The target is a bacterial amino acid ABC transporter ATP-binding protein.

Target sequence: MEAIENHEDFNKGRCADHFSESEPILEIQHLGKKFGDNLVLLDIDFKTYPRDVICIIGASGSGKSTLLRCINMLETPSSGLVLHRGKHIPATGAHTADYRSKVGMVFQQFNLFSNLTVLDNCMLGLRKILKLPKNEARARSIKYLMKVGMAPYINAKPHQLSGGQQQRVAIARALSMEPEVLLFDEPTSALDPEMVGEVLDVMRALAKEGLTMIIVTHEMAFARDVSTRTVFMDQGIIVEDERPEVLFTRPREERTKEFLTRFMAH

Starting nanobody, numbered sequentially along the chain: QVQLQESGGGLVQPGGSLRLSCAASGSISSENIMGWYRQVPGKERELVATINSSGGTIFADSARGRFTISRGNAKNTVYLQMNNLKPEDTAVYYCWSVSLRIGSPDTWGQGTQVTVSS

The two are predicted to dock like this:
């Protein structure tokens, strides 16, 4: 109980004049996922609190991206519950669509619409989901494109951009919805090495600003230096969920130690 | 607690020029984006130009080449120089400012009328 609350979020009912008690924004209860007979997530219990920066690490095939996609409801859980601020999110319905507007996602492969400009990619959710008037959607899109350094390219189409530039646009698109949580699914894995730093710098700035983030990544230096929690997954379970200074220097679980020894040696 | 005050509007003949000014009071950061929108009665507000804290600018297509935007020395003032004005530029012009922090609200001025007619 107290482990999560030691990062300035004390138990409910304590004095609130200097600190807020926080309830989880997202809670995953006994989540399982299978594809046919292939059981990818076994039994995941997981909570996300306001201002958390959670990096999920682990070997390929450990279920990291599947977990993220179940949280975003792009994949329907086979069992278990996803709760948003204490309310169960069903697989479909109007409540689920509202939930998705509050939980943004940045994909490994960008997922920009190739026939739309940078500006129009950012405006789409604002116009169709949030129903903002056109000029309000434009102003808000420009704000977030400026935030990620892509404002000079508002009239460009995705094929005119580097992978790093496309990913910064994808981040701006997600931010323009002003989400409660932003999910990143291997945001640098498809990028040339020289472009990785641009994207990580944007993410670092967002973390510093206090955005709640859940990041599936292989960037161990980023996880160590930026996260408030690092989560190690292996073979469909969460093996360890700790502060990065604990996990990276004195991990409690042998599987975590073995992973870090092998991965950090490279 | 932040207020924006426009000035410099008025009546001008086609082909003429006007310079709009916007002064921010209160706690507007020099890091804010500032700019101008305009609204013709019965239509939605549309972007005219913006300028960020580093001096980077964005212009609507209708303004490109005819208008320039700049910030004053203290960066709490923004100017819109409008040249070669046309009747279709007739509108209420609003100063606009926003912090780049996620979720920060826009701030709008009261507006100043620009009328381009013979």
């Amino acid at each position: 109980m107290e482990a999560i609350e030691n990062h300035e979020d004390f138990n409910k009912g304590r004095c609130a004049d200097h600190f807020s008690e926080s309830e989880p924004i997202l809670e995953i209860q006994h989540l399982g996922k299978k594809f046919g007979d292939n059981l990818v997530l076994l039994d995941i219990d997981f909570k996300t609190y306001p201002r958390d920066v959670i990096c999920i690490i682990g070997a390929s095939g450990s279920g990291k991206s599947t977990l993220l996609r179940c949280i975003n409801m792009l994949e329907t859980p086979s069992s278990g519950l996803v709760l948003h601020r204490g309310k169960h999110i069903p697989a479909t319905g109007a409540h689920t669509a509202d939930y998705r507007s509050k939980v943004g996602m940045v994909f490994q492969q960008f997922n920009l619409f190739s026939n739309l400009t940078v500006l129009d990619n950012c405006m789409l959710g604002l116009r169709k989901i949030l129903k903002l008037p056109k000029n309000e959607a434009r102003a808000r899109s420009i704000k977030y494109l400026m935030k990620v350094g892509m404002a000079p390219y508002i009239n460009a189409k995705p094929h005119q951009l580097s992978g790093g530039q496309q990913q910064r646009v994808a981040i701006a698109r997600a931010l323009s919805m002003e989400p409660e949580v932003l999910l990143f699914d291997e945001p640098t894995s498809a990028l040339d090495p020289e472009m990785v730093g641009e994207v990580l710098d944007v993410m670092r700035a967002l973390a510093k600003e206090g955005l709640t983030m859940i990041i599936v990544t292989h960037e161990m230096a980023f996880a160590r230096d930026v996260s408030t929690r690092t989560v190690f997954m292996d073979q469909g379970i969460i093996v360890e969920d700790e502060r990065p200074e604990v996990l990276f220097t004195r991990p409690r679980e042998e599987r975590t130690k073995e992973f870090l020894t092998r991965f950090m040696a490279h | 607690q932040v207020q924006l005050q426009e000035s410099g509007g008025g009546l001008v003949q086609p082909g003429g020029s006007l310079r709009l000014s916007c002064a921010a009071s209160g706690s507007i950061s020099s890091e804010n984006i500032m700019g101008w929108y305009r609204q013709v009665p019965g239509k939605e507000r549309e972007l005219v130009a913006t300028i960020n804290s580093s001096g980077g600018t964005i212009f609507a297509d209708s303004a490109r080449g005819r208008f320039t935007i700049s910030r004053g020395n203290a960066k709490n003032t923004v100017y819109l120089q409008m040249n070669n004005l046309k009747p279709e530029d007739t509108a209420v012009y609003y100063c606009w400012s926003v912090s780049l922090r996620i979720g920060s609200p826009d701030t709008w001025g009261q507006g100043t009328q620009v009328t381009v007619s013979s």

All structures and binding effects described here are computed predictions, not laboratory measurements.

## Candidate 1: R101Q

With R101Q in the binder's CDR3, predicted binding is weaker. Arg101 makes a backbone hydrogen bond to the target's Lys143. Glutamine could in principle keep that bond, but the model cannot place the mutant reliably, so contacts offer no explanation. The starting design remains the incumbent.

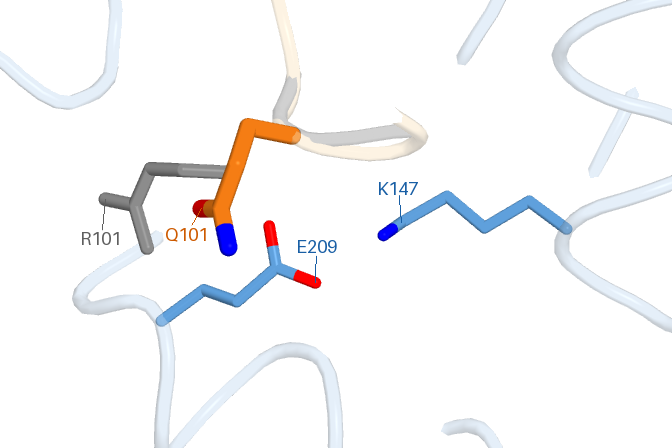
R101Q near Lys147 and Glu209, with the old side chain gray, the new one orange and target residues blue. The close-ups each come from a single predicted structure, whose polar contacts are dashed; the text counts only contacts that most of the models share.

## Candidate 2: R101N

R101N puts a shorter amide at the same position and is predicted to bind worse. The binding geometry is again uncertain, leaving the fate of the bond to target Lys143 unknown. Arginine stays.

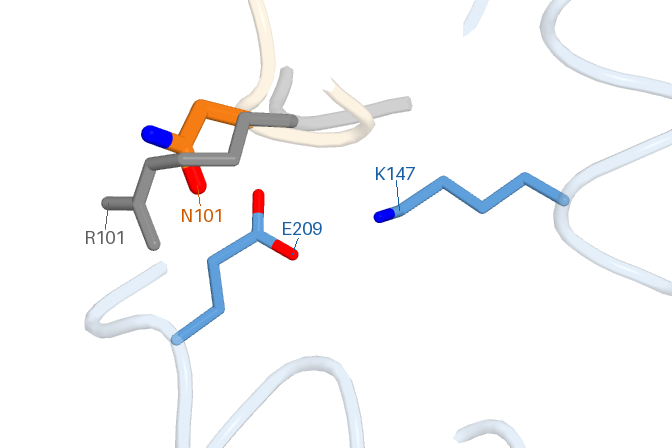
R101N with the target's Lys147 and Glu209.

## Candidate 3: N52S

N52S, in CDR2, is predicted to boost binding greatly. Asn52 only grazes the target's Met146, whereas serine settles against it. The smaller side chain probably fits more easily beside this hydrophobic residue than an amide does. This becomes the incumbent.

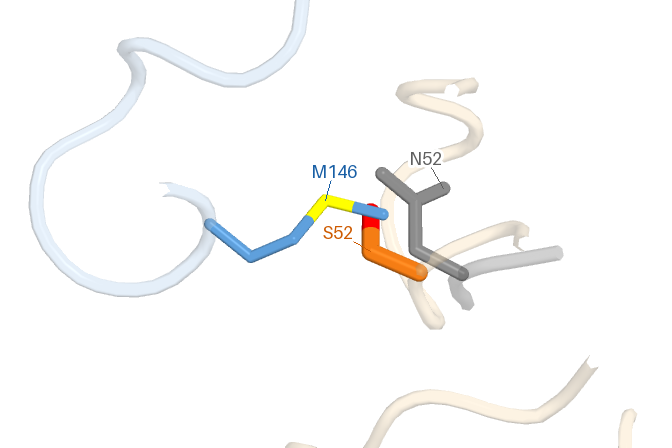
N52S with the target's Met146.

## Candidate 4: T50N and R101N

Combining T50N in CDR2 with R101N has a strongly negative predicted effect. The binder shifts on the target, yet position 50 still just brushes Ile142 and Met146, and position 101 keeps its backbone bond to Lys143. These contacts do not explain the loss, and neither mutation is kept.

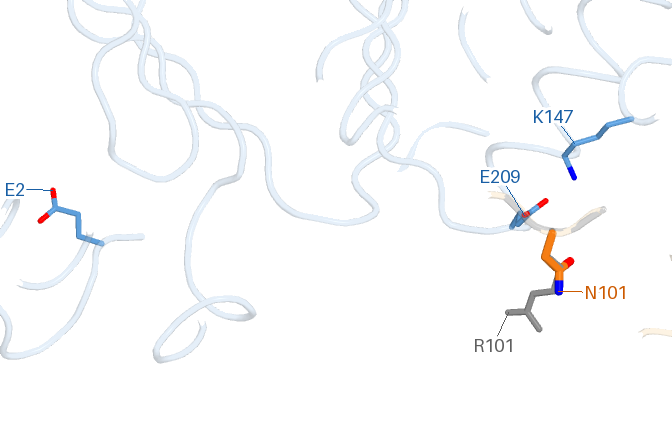
R101N with the target's Glu2, Lys147 and Glu209.

## Candidate 5: R101L

R101L is predicted to diminish binding. Leucine preserves the backbone bond to target Lys143 and adds contact with Glu209, but a hydrocarbon is a poor partner for a carboxylate. Arginine's positive charge may suit that neighborhood better, which would also fit the amide results. The incumbent stands.

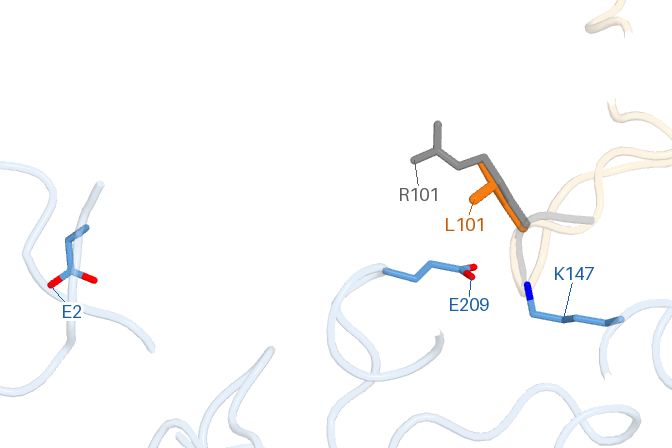
R101L with the target's Glu2, Lys147 and Glu209.

## Candidate 6: R101N and G103S

When R101N is paired with G103S, also in CDR3, predicted binding is much weaker. The original residues bond through their backbones to target Lys143 and Tyr144, respectively; the mutant has no dependable placement. Serine might restrict a loop that needs glycine's flexibility, but its effect is not isolated. Both mutations are dropped.

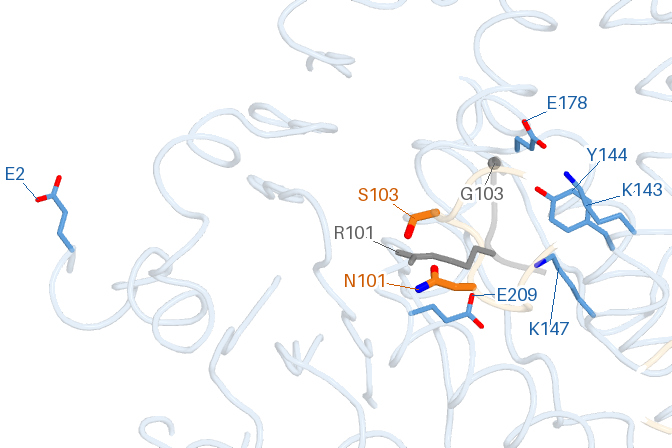
R101N and G103S with the target's Glu2, Lys143, Tyr144, Lys147, Glu178 and Glu209.

## Candidate 7: I33L and G56V

I33L in CDR1 and G56V in CDR2 are together predicted to bind far better. Leu33 keeps isoleucine's contacts with target Lys143 and Met146 and also reaches Ile142. Where Gly56 hardly meets Met146, valine rests against both it and Pro152. The binder's Leu100 also trades side-chain contact with Lys147 for Met146. Fuller coverage of this hydrophobic patch is a plausible cause, though the credit cannot be divided. Both mutations enter the incumbent.

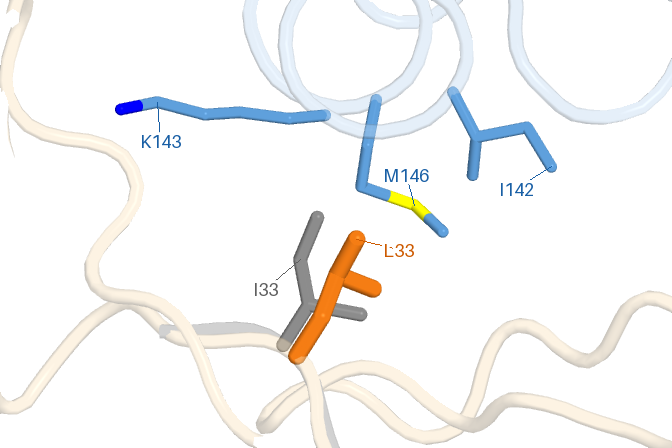
I33L with the target's Ile142, Lys143 and Met146.

## Candidate 8: V98E

The predicted effect of V98E, in CDR3, is negative. Glutamate retains valine's contact with target Lys143 and adds a salt bridge, while binder Ser104 gains a hydrogen bond to that lysine. However, the binder's Leu33 leaves Ile142, and its Ser52 and Leu100 leave Met146. An exposed ion pair may not repay the lost packing and the cost of desolvating glutamate. Valine is retained.

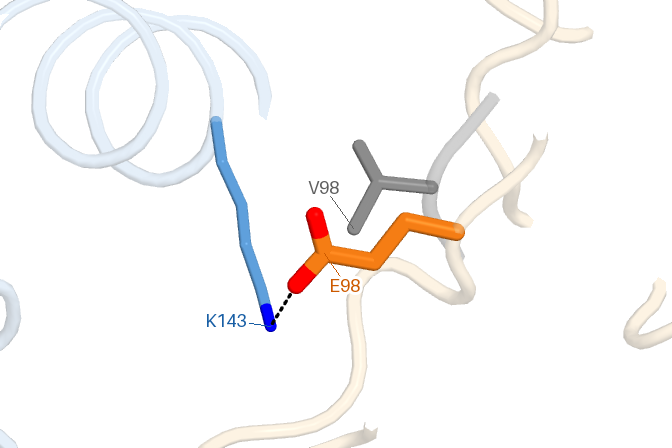
V98E with the target's Lys143.

## Candidate 9: R101D

R101D is predicted to be strongly deleterious. The backbone bond to target Lys143 survives, but where the incumbent's arginine lies against Glu209, aspartate brings a like charge close. Repulsion is the likely penalty, consistent with the milder predicted losses from neutral single replacements. Arg101 stays.

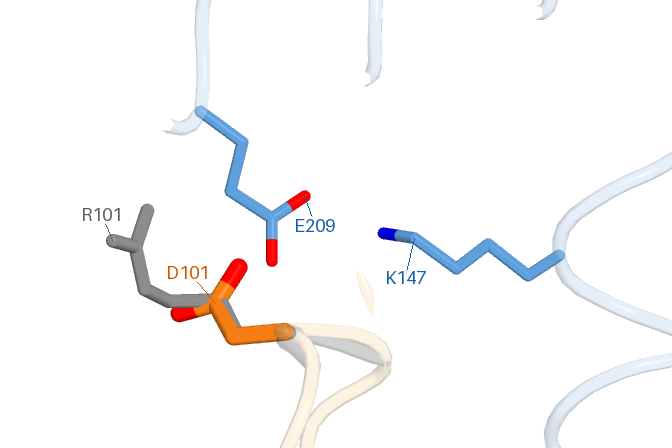
R101D with the target's Lys147 and Glu209.

## Candidate 10: V98W

With V98W, predicted binding is stronger. Valine touches target Lys143, while tryptophan spans both Lys143 and Tyr144, its broad ring well suited to a lysine's aliphatic stem and an aromatic neighbor. In the binder's framework, Glu44 gains a hydrogen bond to the backbone of Asn135, and Leu47 meets Ala139. These gains apparently outweigh the loss of contacts from binder Leu33 to Ile142, Ser52 to Met146 and Ser99 to Lys143. Trp98 joins the incumbent.

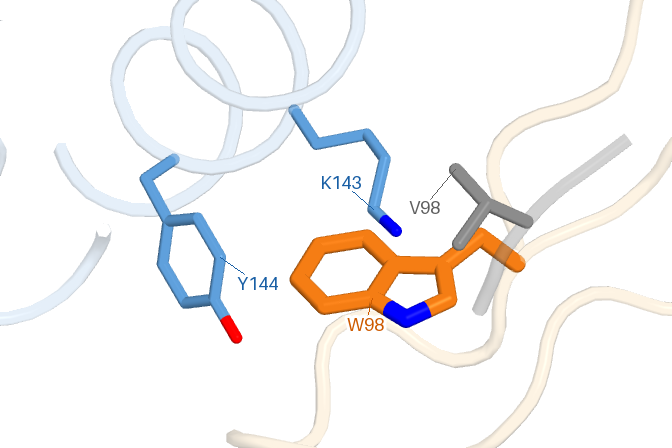
V98W with the target's Lys143 and Tyr144.

## Candidate 11: V56W and I58H

The CDR2 pair V56W and I58H is predicted to diminish binding sharply. Trp56 keeps target Pro152 but loses Met146. His58 holds Ile142 and Ile154 but gives up isoleucine's contacts with Met146 and Ala151. Binder Arg45 also loses its backbone bond to Asn135. The rings probably fit this patch less well than compact aliphatic groups, although either could be responsible. Neither is kept.

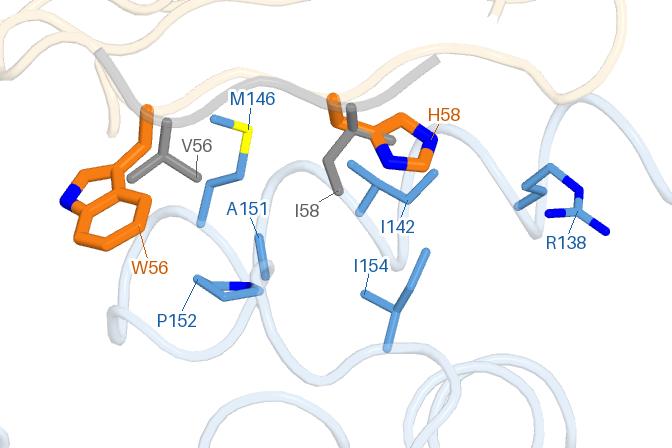
V56W and I58H with the target's Arg138, Ile142, Met146, Ala151, Pro152 and Ile154.

## Candidate 12: W98A

After W98A, the binder is predicted to bind far worse. Alanine scarcely reaches target Lys143 and loses Tyr144, and the binder's Glu44 and Arg45 release Asn135. New contacts from binder Trp96, Leu100 and Arg101 do not appear to compensate. The order of tryptophan, valine and alanine suggests that nonpolar surface matters here. Trp98 remains.

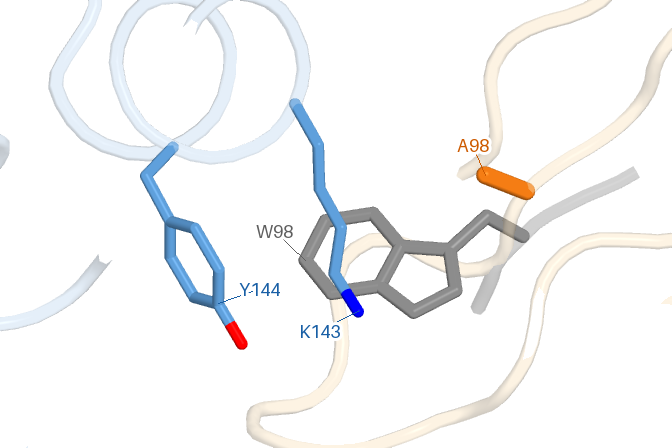
W98A with the target's Lys143 and Tyr144.

## Candidate 13: F59I

F59I, in CDR2, is predicted to be roughly neutral. Phe59 bonds through its backbone to target Arg138, while isoleucine has no consistent partner. Contact with Met146 passes from the binder's Val56 and Ile58 to its Thr50. The ring and the bond thus seem dispensable, or offset by this rearrangement. The incumbent is unchanged.

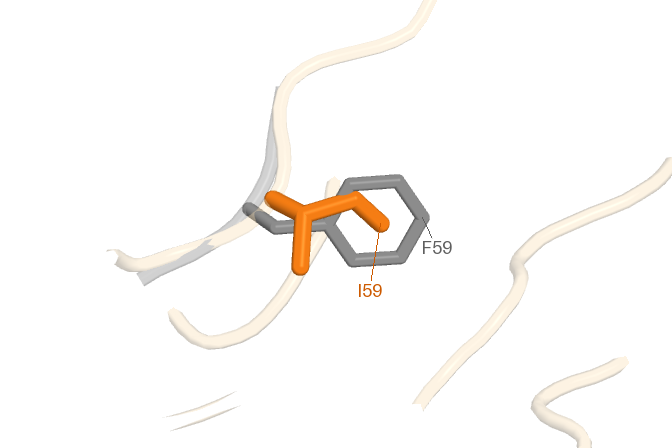
F59I, with no target residue close enough to be drawn.

## Candidate 14: I58F and F59Y

Together, I58F and F59Y have a negative predicted effect. Phe58 touches target Ile142 and Ile154 but, unlike isoleucine, misses Met146 and Ala151. Tyr59 lacks the backbone bond to Arg138, and binder Glu44 and Arg45 lose Asn135. Given the tolerance for F59I, position 58 is the likelier cause. The pair is discarded.

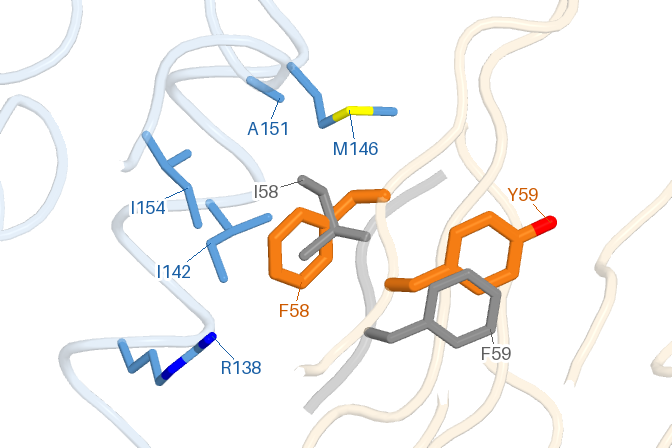
I58F and F59Y with the target's Arg138, Ile142, Met146, Ala151 and Ile154.

## Candidate 15: I58F

I58F alone is predicted to be deleterious, so it needs no help from F59Y to lower modelled binding. Phenylalanine again misses target Met146 and Ala151, while binder Val56 loses Met146 and Arg45 loses Asn135. Since this side chain is still hydrophobic, shape is probably the issue. Ile58 stays.

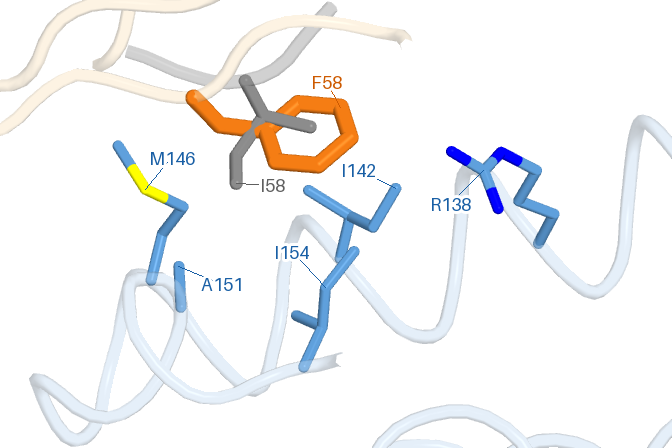
I58F with the target's Arg138, Ile142, Met146, Ala151 and Ile154.

## What the target wants

The best design is candidate 10, carrying I33L, N52S, G56V and V98W. It has a confidently modelled interface and is predicted to bind far better than the start.

Final sequence: QVQLQESGGGLVQPGGSLRLSCAASGSISSENLMGWYRQVPGKERELVATISSSGVTIFADSARGRFTISRGNAKNTVYLQMNNLKPEDTAVYYCWSWSLRIGSPDTWGQGTQVTVSS

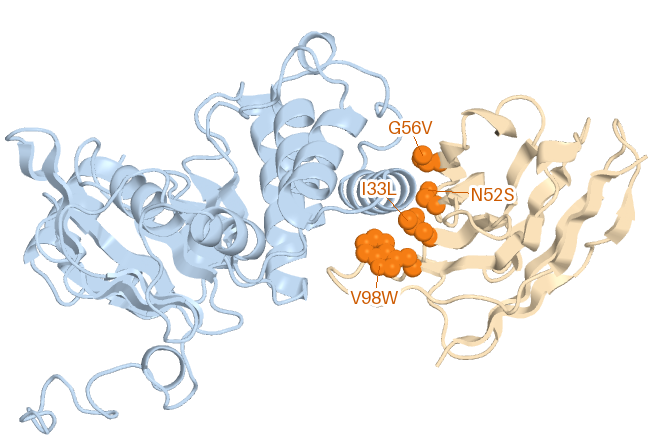
The final complex, target pale blue and binder pale orange, with side chains that differ from the start as orange spheres.

The predictions favor aliphatic side chains over the target's Ile142, Met146, Ala151, Pro152 and Ile154: binder Leu33 and Val56, tested as a pair, and Ile58. They prefer a small serine at binder position 52, a broad tryptophan at 98 across target Lys143 and Tyr144, and arginine at 101 beside target Glu209. Position 59 tolerates isoleucine.

The binder's Ile102, never varied, nestles among target Tyr144, Lys147, Leu175, Glu178, Glu209 and Leu211. Binder Leu100 and Gly103 add backbone bonds, Asp106 pairs with target Lys143, and framework residues contact the helix around target Asn135 and Ala139.

The predictions argue against rings at binder position 58, alanine or glutamate at 98, and every tested replacement of Arg101, especially an acidic one.